The surface of bacterial D-ribose pyranase covered by this binder is made mostly of loops, with prolines, aromatic rings and exposed backbone, plus charged side chains from nearby strands and helices. The binder, 68 residues long, lays two helices across it.

Target sequence: MKKSILLNSNISHQISCMRHKDQIVIGDAGLPVPQGVSEIDLAITRGVPDFFTVLKTVLSELCIEKIILAEELKTAGPESIKIHDGILSLVKLMEAESGIKVETEYVTHEVFKSRTAESKAVIRTGEFTPYSNIILVSGVVF

Starting binder sequence: QRLPTLKELLEFLAYLQDEFADTGEELAADPGNEKAEKQLIDLGHQIAQTKEEVEEAIRRIRNGEHHQ

Modelled complex:
């Protein structure tokens, strides 16, 4: 039986295959997935699973050096701003624990969607807050 | 999980409608794109569900006004 908090076999497999600079996306329930990109669909119903439960679980096993967010997440409304602020708080915690600086890049949502075409997979959540999407760029631990 | 507010539902509905329009344009430009087609169907279902939640939220507000 796995000892880590990450139980999902598809996510575990994907993370094990990722190398330096590879990307994985965690998206809200409405985010389109580009042709040629794998989808790991976790969505059950509205809000299940929520964005942060999935993000925290992935970050428990994936070393990252960069995140990419949509500009609209910062301004779309109170719930979107909470998601944004929560992402930044989590990244700061990870930087403190690892000693690895994590770069944050903001792009328009349209550019964000085109950038997801470069990812290994998109993990779909049940998150219903607009623009609750993140591109995680794999770093190294050595 | 708390019930979403009417404002939250309307914001998500607008977001879904934009994603639906964009996915429709992608499919029109590439009619053989099976992924875009499935996503359009899924977005349509999400829109319909969110519209039902909007209607229910409106009824809750109106019902609350009658119970003062």
């Amino acid at each position: 039986m796995k000892k880590s908090i990450l139980l999902n076999s598809n996510i575990s497999h994907q993370i094990s295959c990722m190398r330096h600079k590879d990307q994985i996306v965690i998206g809200d329930a409405g985010l389109p997935v580009p042709q040629g990109v794998s989808e790991i669909d976790l969505a059950i119903t509205r809000g299940v699973p929520d964005f942060f439960t999935v993000l925290k679980t992935v970050l428990s096993e994936l070393c990252i050096e960069k995140i990419i967010l949509a500009e609209e997440l910062k301004t779309a409304g109170p719930e979107s701003i909470k998601i944004h602020d929560g992402i930044l708080s989590l990244v700061k915690l990870m930087e403190a624990e690892s000693g690895i600086k994590v770069e944050t890049e903001y792009v328009t949502h349209e550019v964000f969607k085109s950038r997801t075409a470069e990812s290994k997979a998109v993990i779909r959540t049940g998150e219903f807050t607009p623009y609750s999407n993140i591109i995680l760029v794999s770093g190294v631990v050595f | 999980q708390r019930l979403p507010t009417l404002k939250e539902l309307l914001e998500f509905l607008a977001y879904l409608q934009d994603e639906f329009a964009d996915t429709g344009e992608e499919l029109a430009a590439d009619p053989g794109n099976e992924k875009a087609e499935k996503q359009l169907i899924d977005l349509g279902h999400q829109i319909a569900q969110t519209k039902e939640e909007v209607e229910e939220a409106i009824r809750r507000i109106r019902n609350g006004e009658h119970h003062q």

Every structure and every effect on binding described here is computed rather than measured. Each round edits the binder's parent sequence, meaning the best design so far, and is compared with it.

Q: Binder Y15, in helix 1, hydrogen-bonds to target D28 and N133 and rests against H109, P130 and Y131. Binder K35, in helix 2, touches target V33 and bonds to the backbone of P34 and V37. Is Y15N with K35Y tolerated without loss of predicted affinity?

A: No, predicted affinity falls sharply, and no reliable bound arrangement emerges. Asparagine is probably too short to replace tyrosine's contacts, though either edit could be responsible.

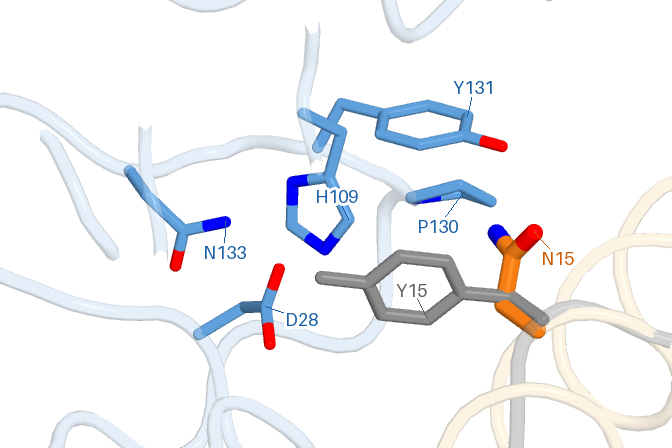
Y15N overlaid on the parent's pose, with the old side chain gray, the new one orange, and target D28, H109, P130, Y131 and N133 blue. Throughout, dashed lines are the polar contacts of just the one model drawn; the description keeps to bonds found in a majority of the models.

Q: Binder F12, in helix 1, lies against target F128 and P130, a proline that binder Y15 also touches. How would modelled binding shift with F12Y and Y15Q?

A: It would likely weaken greatly. The binder cannot be placed with confidence, plausibly because glutamine lacks tyrosine's flat ring, although F12Y is not tested alone.

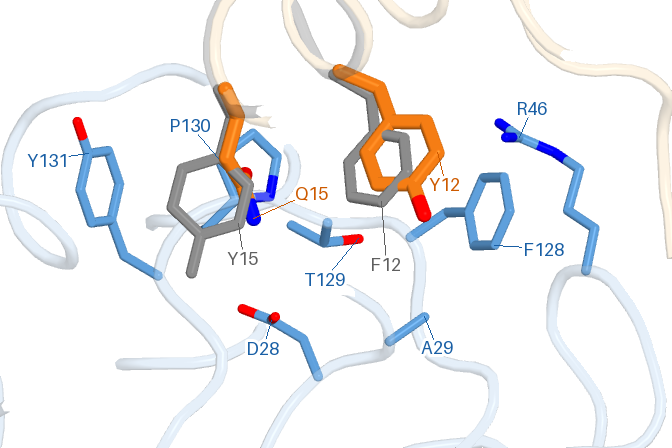
F12Y and Y15Q overlaid on the parent's pose, near target D28, F128, P130 and Y131.

Q: Binder Q39, in helix 2, touches target P32 and V33 and hydrogen-bonds to the V33 backbone. Could you tell me whether Q39D loses or gains predicted affinity?

A: It loses a great deal, and its predicted placement becomes uncertain. Aspartate cannot donate a hydrogen bond as an amide can, and its charge probably suits this nonpolar spot poorly.

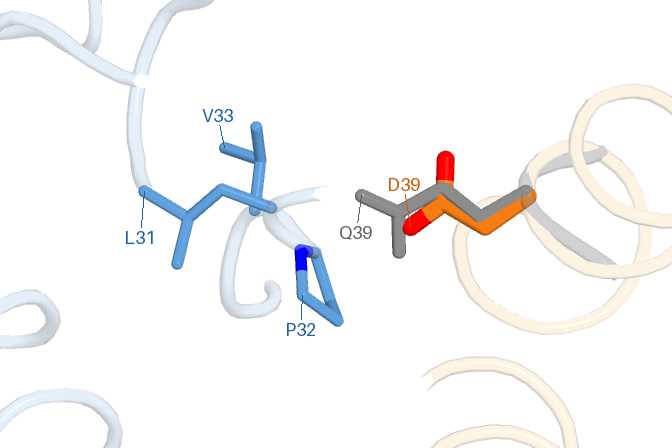
Q39D overlaid on the parent's pose, near target L31, P32 and V33.

Q: Binder E53, in helix 2, forms a salt bridge with target R46, while binder Y15 bonds to target D28. Quick check on Y15D with E53G: gain, loss, or wash?

A: A large predicted loss, with no dependable pose. Aspartate may repel target D28, while glycine gives up the salt bridge and tends to loosen helices.

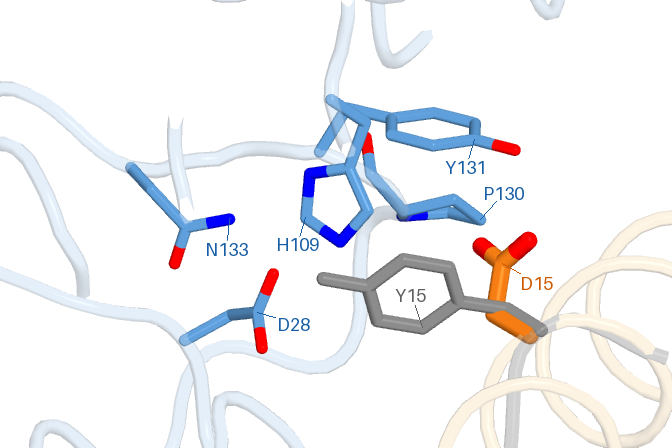
Y15D overlaid on the parent's pose, near target D28, H109 and N133.

Q: Binder Y15 and Q39 hydrogen-bond to target side chains and backbone, respectively. Does Y15M with Q39V hurt predicted binding?

A: Yes, badly, and no convincing complex is predicted. Both new side chains are nonpolar, suggesting that greasy contact alone cannot replace what the original pair provides.

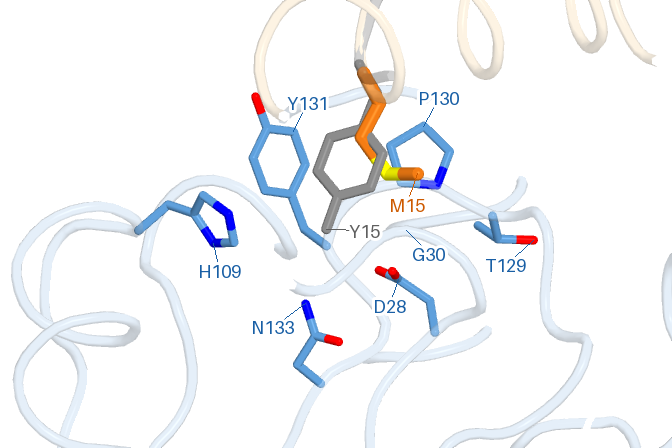
Y15M overlaid on the parent's pose, near target D28, P130 and Y131.

Q: Binder F12 contacts target F128 and P130, and binder Q39 contacts target P32 and V33. Rate F12W with Q39N: helps, hurts, or neutral?

A: It helps predicted binding greatly, and both edits enter the parent sequence. Binder W12 keeps the old contacts and adds target D28, A29, G30 and T129, while binder N39 retains the bond to the target V33 backbone. Binder K35 trades its backbone bonds for contact with target P34. The larger ring spanning two loops is the likely benefit, but neither edit is isolated.

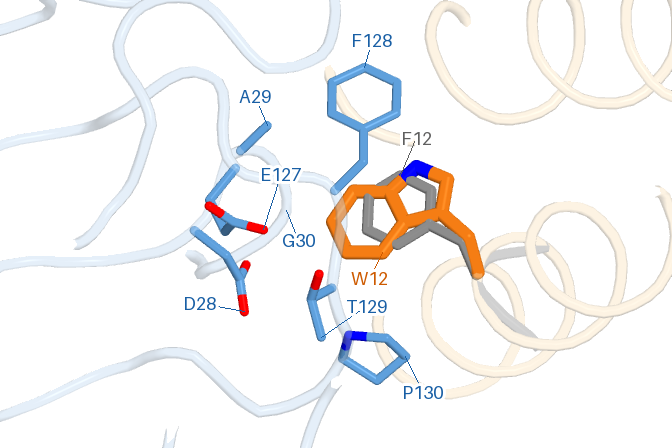
F12W among target D28, A29, G30, F128, T129 and P130.

Q: Binder K35 now lies along target V33, P34 and Q35, and binder N39 bonds to the target V33 backbone. Is K35L with N39I tolerated without loss of predicted affinity?

A: No, predicted affinity drops. Binder L35 still touches target P34 and Q35, and binder I39 touches target P32. Both lose target V33, and the missing hydrogen bond may account for the decline.

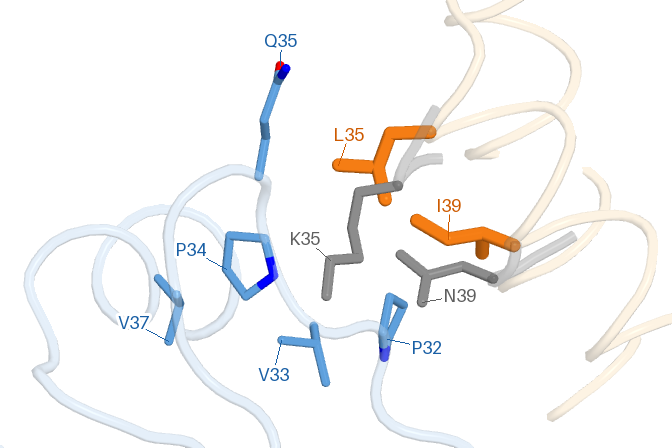
K35L and N39I beside target P32, V33, P34 and Q35.

Q: Binder Y15 now also bonds to the target Y131 backbone, while binder N33, in a loop, only grazes target Q35. How would modelled binding shift with Y15H and N33S?

A: It would likely weaken greatly, with no trustworthy pose. Histidine is aromatic and polar, but probably cannot reach the partners of tyrosine's hydroxyl.

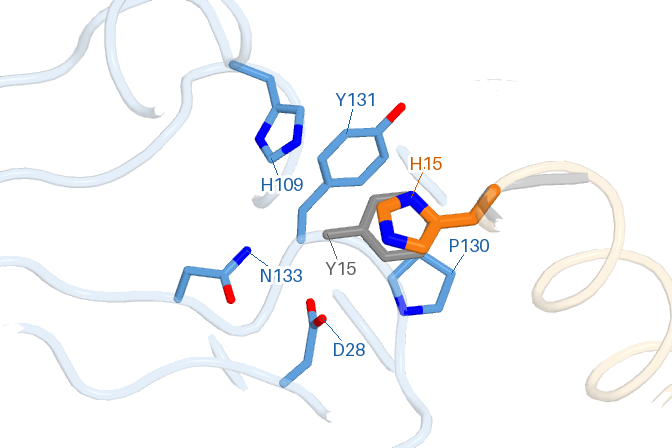
Y15H overlaid on the parent's pose, near target D28, Y131 and N133.

Q: Binder E34, in helix 2, brushes target Q35, and binder Y15 bonds to target D28, Y131 and N133. Could you say whether Y15W with E34T loses or gains predicted affinity?

A: It is predicted to lose heavily. Binder T34 remains marginal, while binder W15 contacts target D28, G30, P130 and Y131 but makes none of the hydrogen bonds. Aromatic bulk alone seems insufficient here.

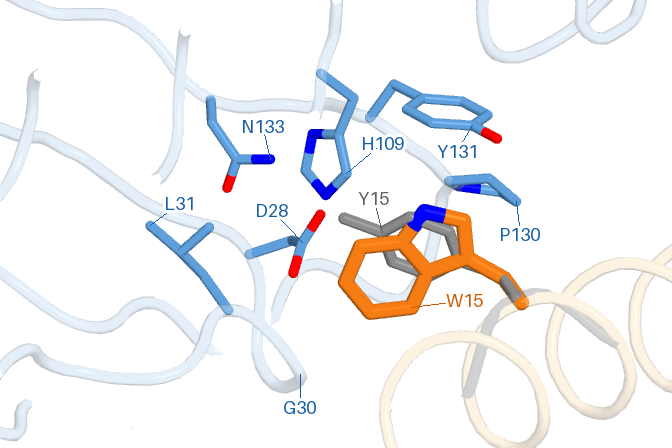
Y15W among target D28, G30, P130 and Y131.

Q: Binder D42, in helix 2, pairs with target R124 in the starting design but has no steady partner in the parent sequence. Quick check on D42R: gain, loss, or wash?

A: A predicted gain, and D42R is carried forward. Binder R42 forms salt bridges with target E39 and D41, which apparently outweigh the cost of lying against the like-charged R124. Binder K35 also gains hydrogen bonds to target Q35 and V37.

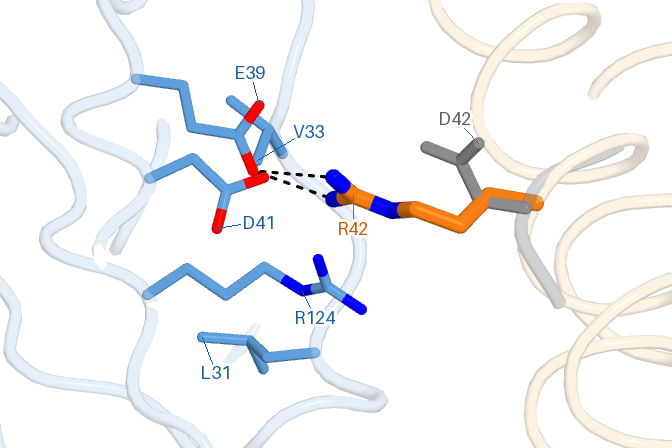
D42R beside target E39, D41 and R124.

Q: Binder K35 bonds to target Q35 and V37, and binder L43, in helix 2, covers target G30. Does K35L with L43K hurt predicted binding?

A: Yes, the predicted damage is large. Binder L35 loses those bonds, and binder E19 loses contact with target P32. Binder K43 bonds to the target G30 backbone, but placing a charge where leucine sat may cost more than that bond returns.

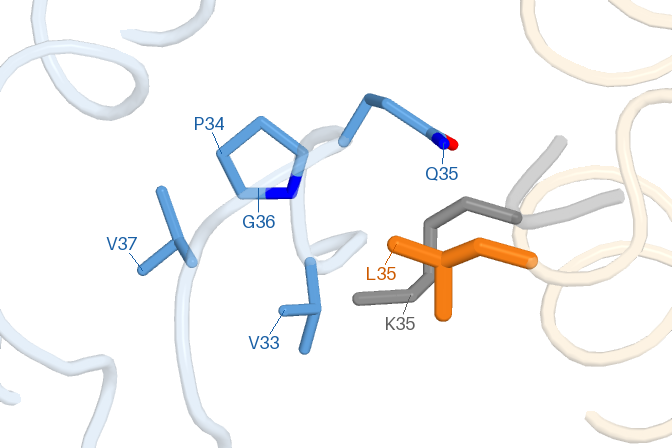
K35L beside target V33, P34, Q35 and V37.

Q: Binder T23, in helix 1, scarcely reaches target P32. Rate T23W: helps, hurts, or neutral?

A: It hurts predicted binding severely. Binder W23 settles against target P32, and binder K35 loses its bond to target V37. These small changes do not explain so large a drop.

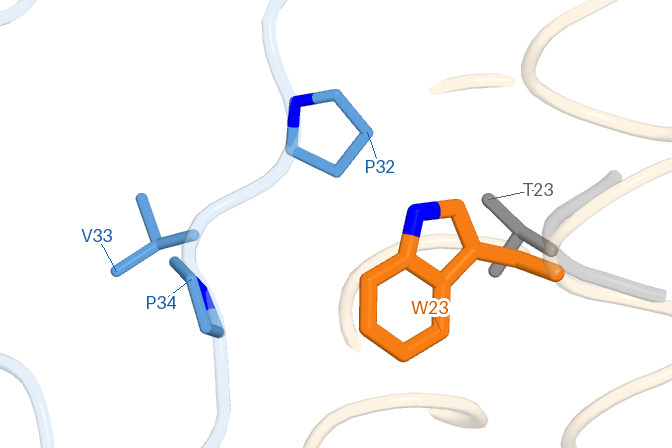
T23W beside target P32, V33 and P34.

Q: Binder R42 bridges target E39 and D41, next to R124. Is R42E tolerated without loss of predicted affinity?

A: No, predicted affinity is lower. Binder E42 finds no steady partner, and binder K35 loses its bond to target V37. The target's two acids probably make a negative charge unwelcome.

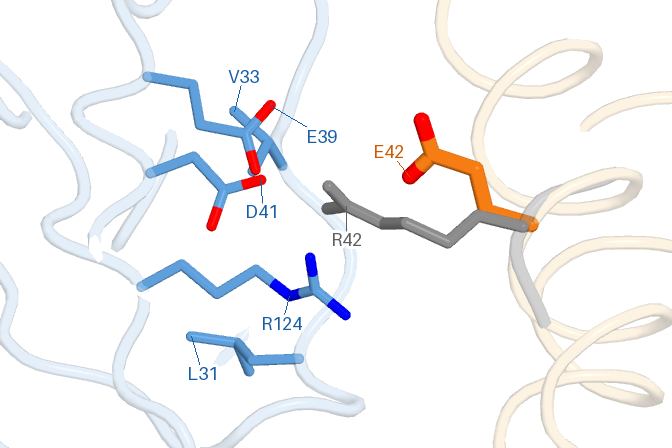
R42E near target E39, D41 and R124.

Q: Binder Q46 bonds to the target A29 backbone, one helical turn from binder R42 and its two salt bridges. How would modelled binding shift with R42K and Q46E?

A: It would likely weaken greatly. Binder K42 pairs only with target E39, and binder E46 swaps the backbone bond for a salt bridge with target R124. The new pairing seems not to repay the two lost interactions.

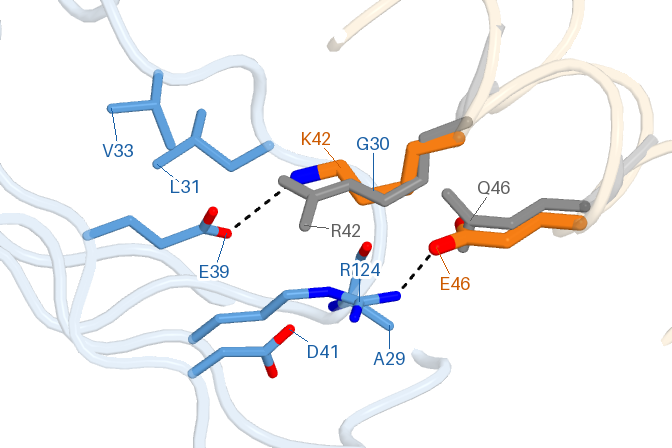
R42K and Q46E near target A29, E39, D41 and R124.

Q: Binder E11, in helix 1, skims target P130, while binder K35 lies along target V33, P34 and Q35 and bonds to Q35 and V37. Could you tell me whether E11A with K35Q loses or gains predicted affinity?

A: It gains predicted affinity, and both edits join the parent sequence. Binder A11 stays marginal, and binder Q35 keeps the packing without the hydrogen bonds. Target E79 gains contact with binder E8 and loses its salt bridge with binder R2. The contacts offer no clear reason for the improvement.

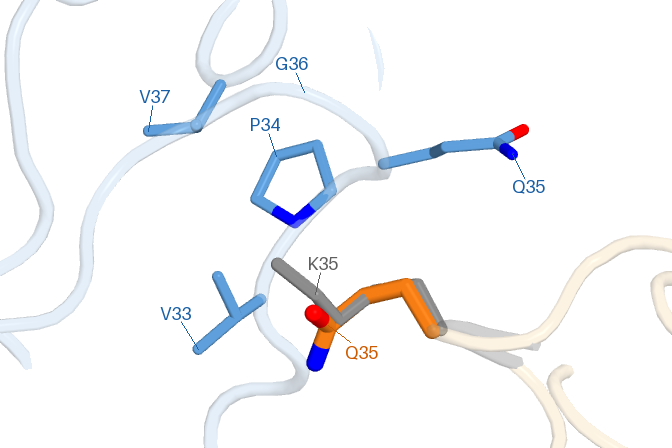
K35Q beside target V33, P34, Q35 and V37.

Q: Binder P4, in the opening loop, leans on target R46, and binder R42 pairs with target E39 and D41. Quick check on P4E with R42D: gain, loss, or wash?

A: A large predicted loss. Neither new residue holds a contact, the binder shifts, and its E8 leaves target E79. Undoing the favorable D42R probably explains part of this.

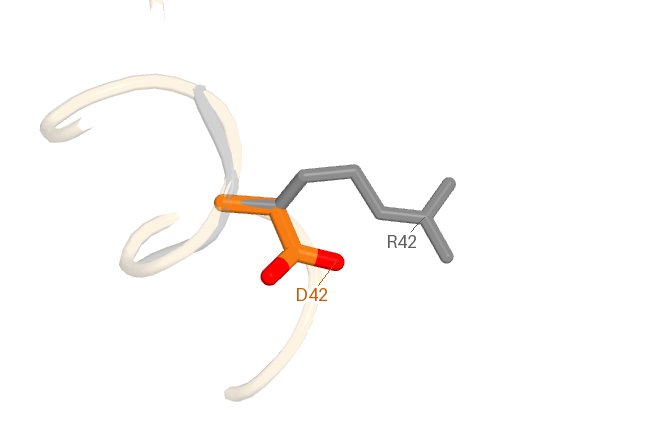
R42D, with the old binder laid onto the new pose and no target residue close enough to draw.

Q: Binder Y15 bonds to target D28 and N133, and binder E53 pairs with target R46. Does Y15D with E53D hurt predicted binding?

A: Yes, severely, leaving no credible predicted pose. Because binder position 53 keeps its charge this time, suspicion falls mainly on Y15D.

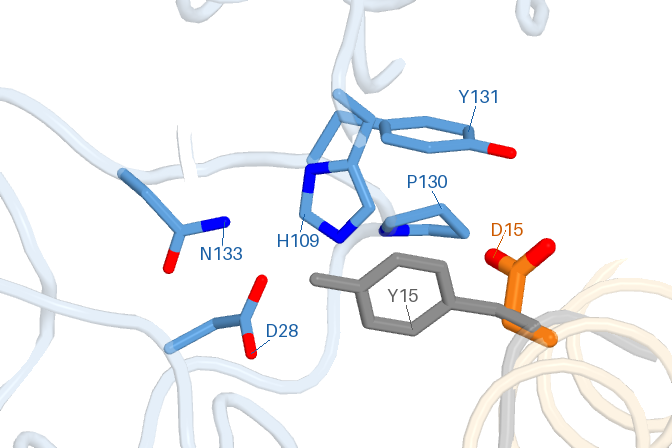
Y15D overlaid on the parent's pose, near target D28, P130 and N133.

The best design overall carries E11A, F12W, K35Q, Q39N and D42R. It is predicted to bind far better than the start, with a confidently modelled interface.

Final binder sequence: QRLPTLKELLAWLAYLQDEFADTGEELAADPGNEQAEKNLIRLGHQIAQTKEEVEEAIRRIRNGEHHQ

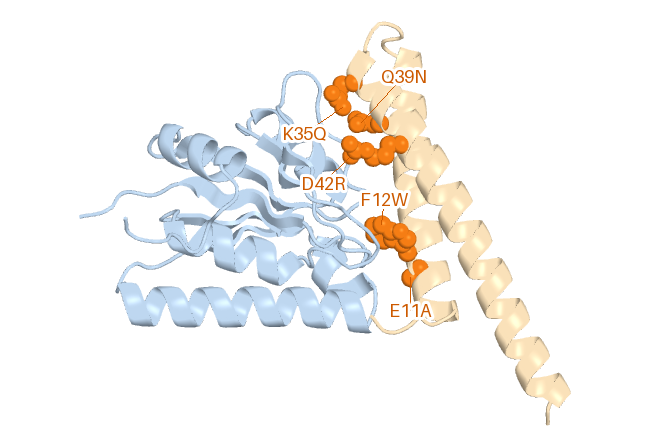
The final complex, with the target pale blue, the binder pale orange, and side chains that differ from the start as orange spheres.

On the binder's first helix, the predictions favor tryptophan at 12 to span two target loops and tyrosine at 15 to combine ring packing with hydrogen bonds to target D28 and N133. Every variant lacking that tyrosine fares far worse, although each carries a second edit. Binder E19 and D22 pair with target K113 but are not varied.

On the second helix, they favor an amide at 39 for the target V33 backbone and arginine at 42 for target E39 and D41, the only gain traced to a single edit. Paired edits give weaker support to glutamine at 35 and 46, leucine at 43, and glutamate at 53 facing target R46. In the binder, the predictions argue against replacing Y15, placing acids at 39 or 42, or putting tryptophan at 23, and more tentatively against nonpolar side chains at 35 and 39 or lysine at 43.